# Fitting a minibinder to a Leifsonia antitoxin domain

How do you hold a surface that is partly oily and partly polar? At this site, leucines and aromatic rings lie close to acidic side chains, serines and exposed backbone. A binder has to cover the former while giving the latter something in return for the water it displaces.

Our target is an antitoxin Xre/MbcA/ParS-like toxin-binding domain-containing protein from Leifsonia, and the sequence may represent just one domain of it. Every structure and every change in binding you will hear about comes from computation, with nothing measured at the bench.

Here is the target: MAPRGKDKEVIWLAQCLLDGIGASLLSRLAGTESPLGAYVWPEWGDPGPDAAEAARVRVAYDVWKMLAPRRGDDWVVEWLMTPNPVVGRRPADAIAADDFAGVLQAAQFVRDGDALDDPDEDEEYEEEL

And here is our starting minibinder, 63 residues long: SVIEEFRREVKKAYERLTPKERFSTRILTKMIDREYESYSPEDKEMFEEILRKQIERLKRKLQ

Backbone model:
């Protein structure tokens, strides 16, 4: 990854997350100083996400894509802010601390449980995004 | 207010916006509806400046 973000993909992922989980939560998990942080990346030029912010955005996006299609955005917001025993803290705070593996594992547990409740998902591949 | 003006200008210009512009407008509307009241005074002022820039863009769509 480049040291300083002109990565249009990451900026787009952040825009999707702004739409889905909101600016305040995105700012918290990415570690930006302002809730406006990710919105201003495309509007204010050069100070795009750094490598750490980009990694956090990518993990948050993966979690959101894993969970929101079945659970909805509001549920995912609540989940990210609720202490989780697999993670050992709030998933959002773990992401902000660059502690991704437990968050992804915890999200996978939720998705695996959702697949059991939906027979069509038990038998189908959920590819991409 | 800047927020009320933004809502009015979005309504006027909406049919002329590209899908990407509509998406950006939706994001700002959600920030207004869900989070603006919780922003610090400094962040509120910065957000309103963002809205003023977007209002000008929206007005140009109608010209």
């Amino acid at each position: 990854m480049a040291p300083r973000g002109k990565d249009k993909e990451v900026i787009w992922l952040a825009q999707c997350l702004l739409d889905g989980i909101g600016a305040s939560l995105l700012s918290r998990l990415a570690g930006t100083e302002s809730p406006l942080g990710a919105y201003v990346w495309p509007e204010w030029g050069d100070p795009g996400p750094d490598a750490a912010e980009a990694a956090r955005v990518r993990v948050a996006y993966d979690v959101w894509k894993m969970l929101a299609p079945r659970r909805g955005d509001d549920w995912v917001v609540e989940w990210l802010m609720t202490p989780n025993p697999v993670v050992g803290r709030r998933p959002a705070d773990a992401i902000a601390a660059d502690d991704f593996a437990g968050v992804l594992q915890a999200a996978q547990f939720v998705r695996d449980g959702d697949a059991l409740d939906d027979p069509d998902e038990d038998e189908e591949y959920e590819e991409e995004l | 207010s800047v927020i009320e003006e933004f809502r009015r200008e979005v309504k006027k210009a909406y049919e002329r916006l590209t899908p990407k512009e509509r998406f950006s407008t939706r994001i700002l509307t959600k920030m207004i509806d869900r989070e603006y009241e919780s922003y610090s005074p400094e962040d509120k002022e910065m957000f309103e400046e963002i809205l003023r820039k977007q209002i000008e863009r929206l007005k140009r769509k109608l010209q």

The binder has three helices. In the starting model, the second lies across target Q15, L18, D19, A23 and Y39, while the following loop and third helix meet target S34, P35, L36 and W44. Every mutation is in the binder, and each variant is compared with the template, the best design up to that point.

## P19→G

We begin with P19→G, and the predicted effect is strongly negative. This proline, in the second helix, has no lasting contact with the target, yet with glycine the binder can no longer be placed reliably. Contacts don't explain that. Perhaps the rigid ring helps set the start of the helix, and glycine allows too much freedom.

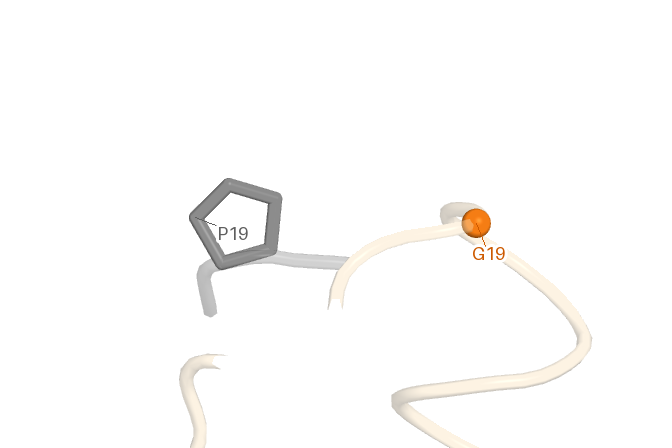
Binder P19→G laid onto the template's pose, with no target residue near enough to draw; close-ups show the old side chain in gray, the new in orange and target residues in blue. Each close-up shows one of several predicted models, with close polar atoms joined by dashes; only those that persist from model to model count as bonds in the text.

## I27→V

With I27→V, predicted binding is much weaker. The isoleucine sits in the second helix, touching target Q15, L18, D19 and Y39. Valine is only one carbon smaller, but no dependable complex emerges. The likely lesson is that this spot needs isoleucine's full reach.

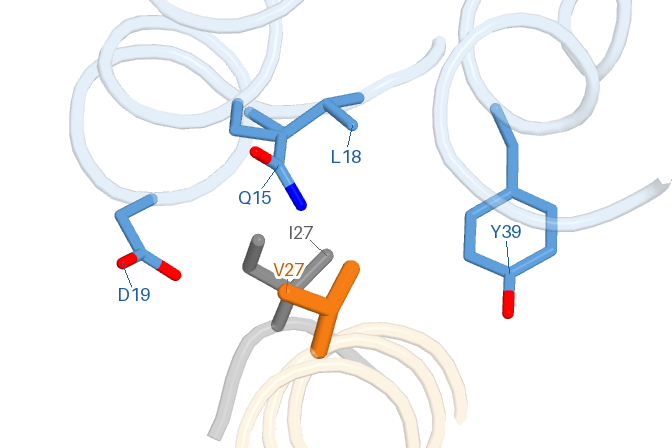
Binder I27→V beside target Q15, L18, D19 and Y39.

## E42→K

E42→K is predicted to bind better, and it becomes the template. Neither side chain at this third-helix position keeps hold of the target, and elsewhere binder E35 loses its contact with target G22, so the contacts offer no explanation. The target is acidic overall, and trading a negative charge for a positive one may help from a distance.

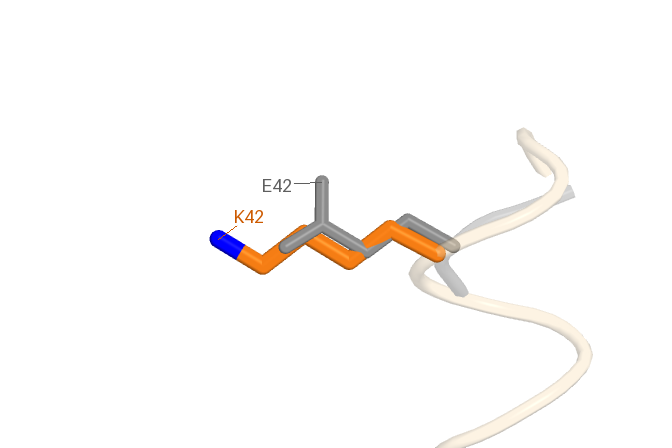
Binder E42→K, with no target residue near enough to draw.

## D43→V

Next door, D43→V brings a large predicted loss. The aspartate hydrogen-bonds to target S34 and rests against target P35; with valine, the binder's position becomes uncertain. Valine cannot make that bond, and its branched shape may also be awkward so early in the third helix.

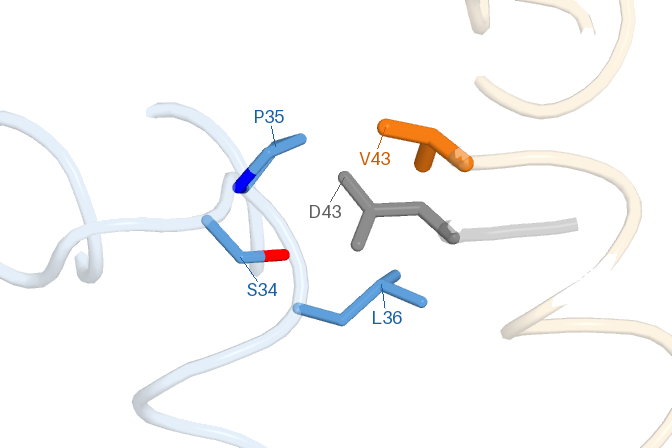
Binder D43→V near target S34, P35 and L36.

## F23→L

The F23→L variant is expected to be a stronger binder, so we carry it forward. Phenylalanine, in the second helix, lies against target W12, Q15 and D19. Leucine keeps W12 and D19 and lets go of Q15. A smaller, more adaptable hydrophobic group may simply settle more comfortably here.

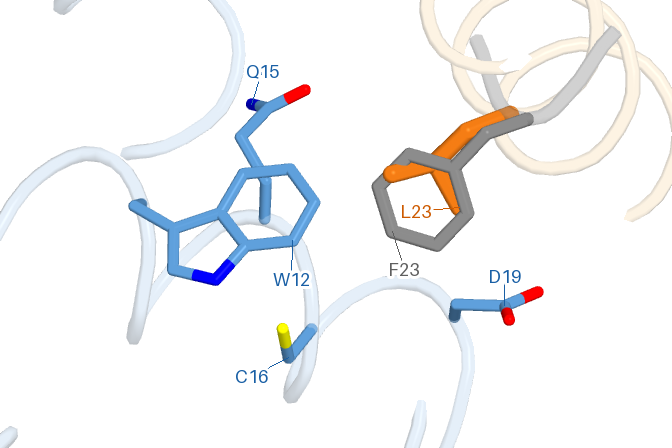
Binder F23→L with target W12, Q15, C16 and D19.

## E35→I

For E35→I, the predicted effect is sharply negative. At the end of the second helix, the glutamate touches target A23 and S24 and hydrogen-bonds to both the backbone and the side chain of that serine. Isoleucine has no polar atoms to offer in its side chain, which may be why no convincing complex forms.

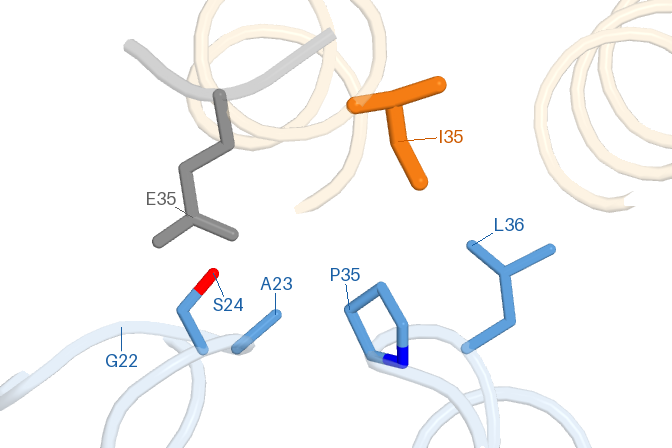
Binder E35→I laid onto the template's pose, beside target G22, A23, S24, P35 and L36.

## L28→F

L28→F is predicted to bind far worse. This second-helix leucine leans on target Y39, and you might imagine one ring pairing nicely with another. Instead, the docking becomes unreliable, suggesting that a rigid ring fits the space poorly.

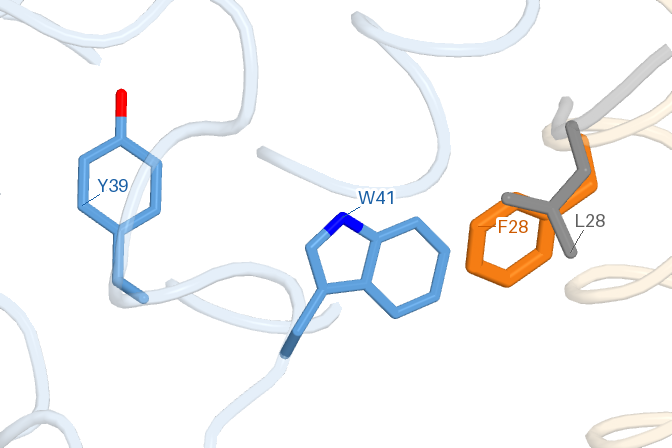
Binder L28→F near target Y39 and W41.

## L28→W

At the same position, L28→W also gives a large predicted loss. Leucine's contact with target Y39 again gives way to an ill-defined complex. Both aromatic replacements point toward limited room, though we cannot pin down a particular clash.

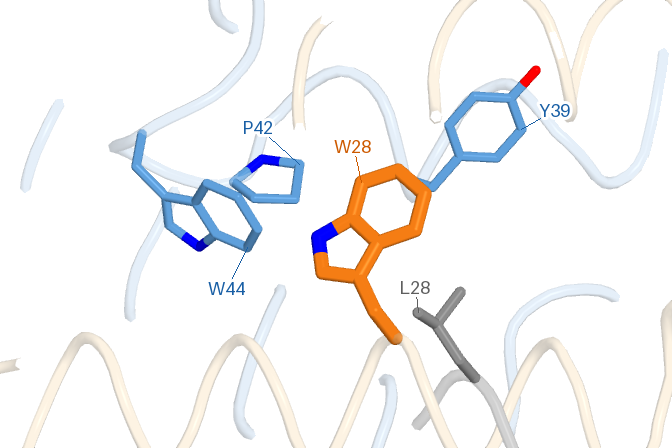
Binder L28→W near target Y39, P42 and W44.

## Y39→V

Now the binder's own tyrosine: Y39→V is expected to be a much weaker binder. From the loop between the second and third helices, the ring covers target P35 and L36. Valine leaves no trustworthy arrangement, presumably because it is too short to span that hydrophobic patch.

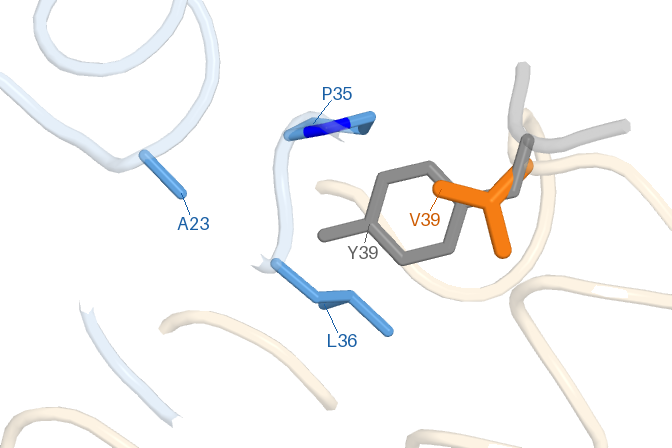
Binder Y39→V with target A23, P35 and L36.

## E35→Y

Predicted binding is far weaker with E35→Y. Tyrosine can form hydrogen bonds, but the glutamate's grip on target S24 is not replaced by any settled interface. A single hydroxyl at the end of a bulky ring is probably a poor stand-in for a carboxylate.

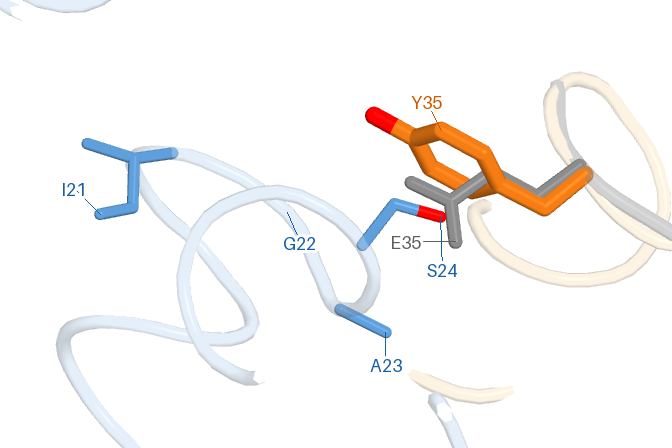
Binder E35→Y laid onto the template's pose, beside target I21, G22, A23 and S24.

## E35→D

E35→D has a strongly negative predicted effect too. Aspartate preserves the charge and shortens the side chain by one carbon, yet the binder finds no clear seat. So charge alone seems insufficient: the carboxylate apparently has to reach target S24 at the proper distance and angle.

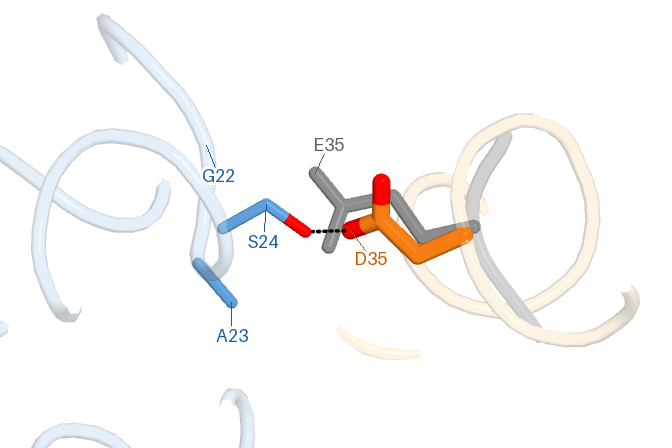
Binder E35→D near target G22, A23 and S24.

## T29→S

From T29→S we get a predicted gain, and a new template. Neither residue at this second-helix position maintains a target contact, and binder D43 actually loses its hydrogen bond to target S34. The contacts leave the gain unexplained, though removing a branch might let the helix relax.

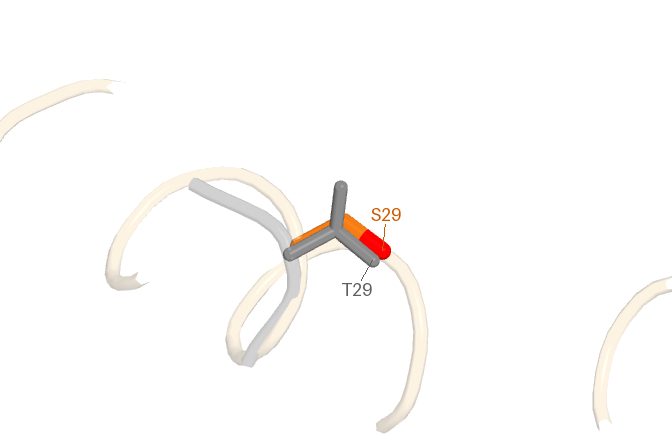
Binder T29→S, with no target residue near enough to draw.

## M31→H

M31→H is predicted to bind much worse. In this template, the second-helix methionine touches target A23; with histidine, the complex is too uncertain to read. A flexible, nonpolar chain plausibly suits that alanine better than a stiff, polar ring.

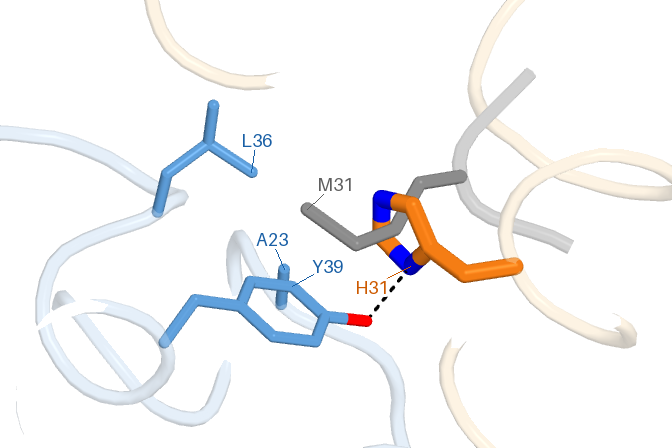
Binder M31→H with target A23, L36 and Y39.

## E35→F

With E35→F, the predicted loss is large. Here the glutamate hydrogen-bonds to the backbone of target A23 and S24, and to the serine's hydroxyl. Phenylalanine's ring can do none of this, and the binder has no dependable placement. Like the isoleucine, tyrosine and aspartate results, this suggests a need for glutamate's length and carboxylate together.

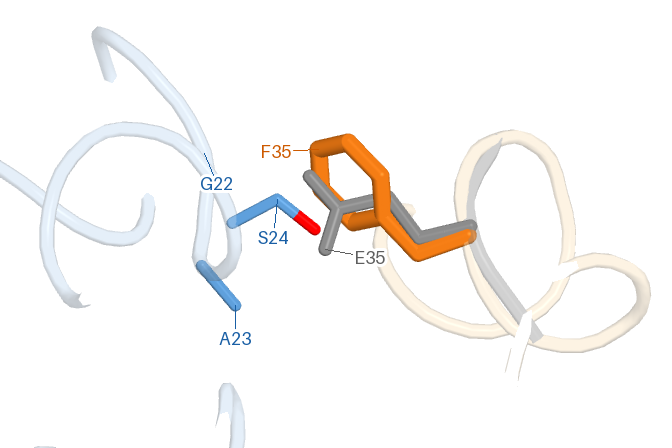
Binder E35→F laid onto the template's pose, beside target G22, A23 and S24.

## K12→L

K12→L is expected to be a far weaker binder. Neither lysine nor leucine engages the target from this first-helix position, and binder D43 even regains its bond to target S34. The contacts can't account for the loss. Giving up a positive charge against an acidic target is one possibility; disturbing the binder's own fold is another.

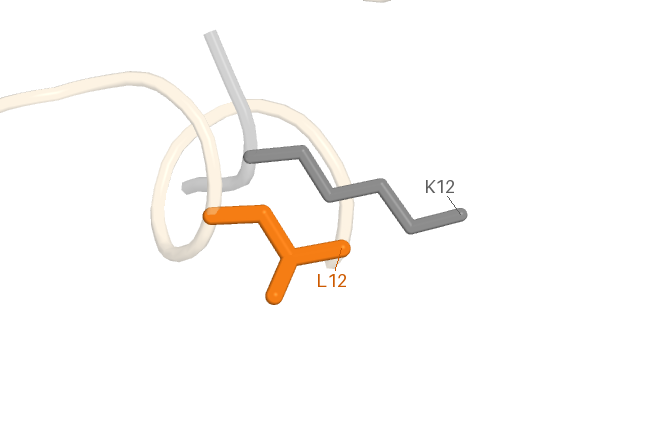
Binder K12→L, with no target residue near enough to draw.

## Y39→W

For Y39→W, the predicted effect is positive, and this variant takes over as the template. Tryptophan keeps tyrosine's contacts with target P35 and L36 and adds a hydrogen bond to target S24. Around it, binder M31 picks up target L36 and Y39, and binder I50 picks up L36, although binder E35 no longer nestles against S24. Set beside the valine result, this suggests the loop benefits from a broad ring, especially one that can donate a hydrogen bond to the serine.

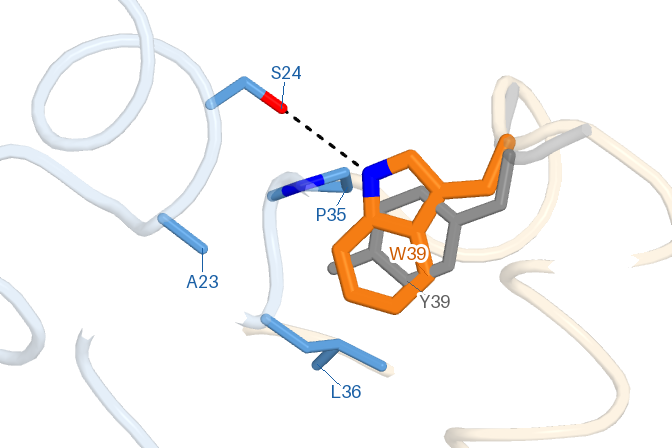
Binder Y39→W with target A23, S24, P35 and L36.

## I50→F

Predicted binding is much weaker for I50→F. From the third helix, isoleucine fits among target L36, Y39 and W44. Phenylalanine is hydrophobic too, but it yields no credible complex. Its ring probably crowds a space already bordered by large side chains.

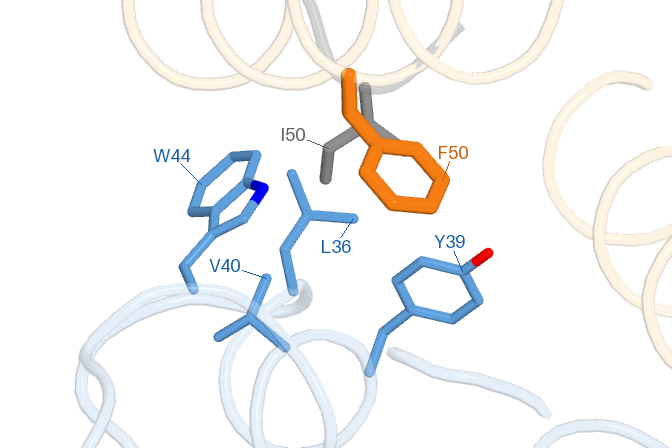
Binder I50→F laid onto the template's pose, among target L36, Y39, V40 and W44.

## D43→T

D43→T is predicted to bind worse. Threonine keeps the contact with target P35 and adds L36, but drops aspartate's hydrogen bond to target S34. Binder M31 also loses target L36, and binder W39 loses its bond to target S24. Threonine and valine are both branched and uncharged, so either feature could be at fault. The S34 bond is unlikely to be the whole story, since T29→S brought a predicted gain while losing it.

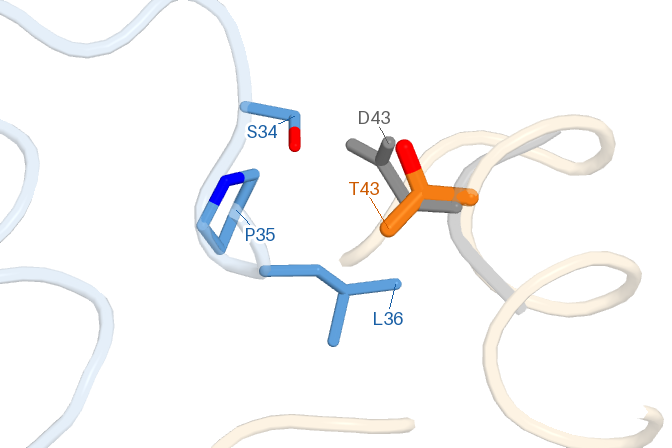
Binder D43→T near target S34, P35 and L36.

## R26→F

R26→F produces a large predicted loss. The second-helix arginine forms a salt bridge with target D19, and with phenylalanine the binder's placement is in doubt. A nonpolar ring offers that acid no counter-charge, which seems the simplest explanation.

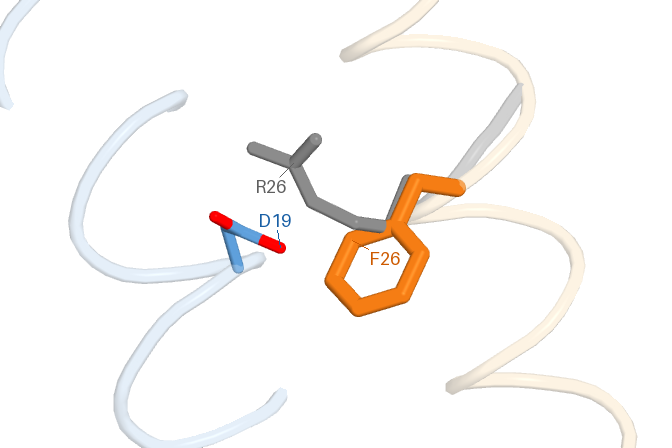
Binder R26→F beside target D19.

## F23→L + T29→S + Y39→W + E42→K

These are the mutations we have carried forward, and together they make the best design of the series. It is predicted to bind far better than the starting design, with a confidently modelled interface.

Its sequence is: SVIEEFRREVKKAYERLTPKERLSTRILSKMIDREYESWSPKDKEMFEEILRKQIERLKRKLQ

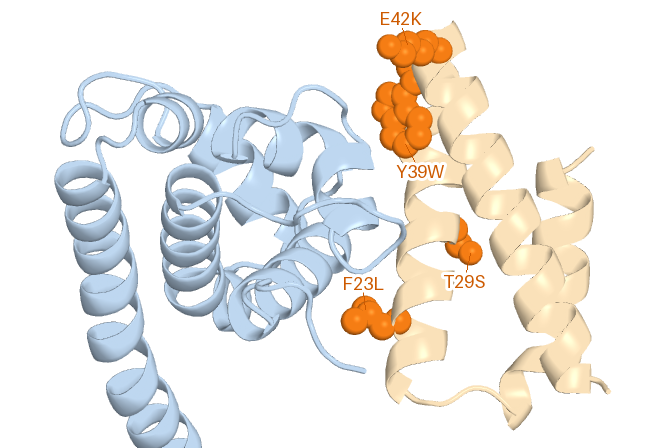
The whole final complex, with the target in pale blue, the binder in pale orange and the side chains that differ from the start as orange spheres.

## What this target wants

So what do the predictions favor? First, closely fitted hydrophobic side chains. Binder I27, L28 and M31 gather around target Y39, while binder M46, F47 and I50 cover target L36. Leucine at binder position 23 suits target W12, and tryptophan at binder position 39 spans target P35 and L36 while bonding to target S24.

Second, polar partners with the proper reach. The predictions favor binder E35 at target A23 and S24, binder D43 beside target S34, and binder R26 at target D19. Binder K30 also pairs with D19, and binder R57 with target E43, though neither was varied.

As for what to avoid, the predictions argue against shortening binder residues 27, 35 or 39, placing rings at 26, 28, 31, 35 or 50, and using a branched, uncharged residue at 43. And look beyond the interface: they also favor binder K12, P19, S29 and K42, none of which keeps a contact with the target.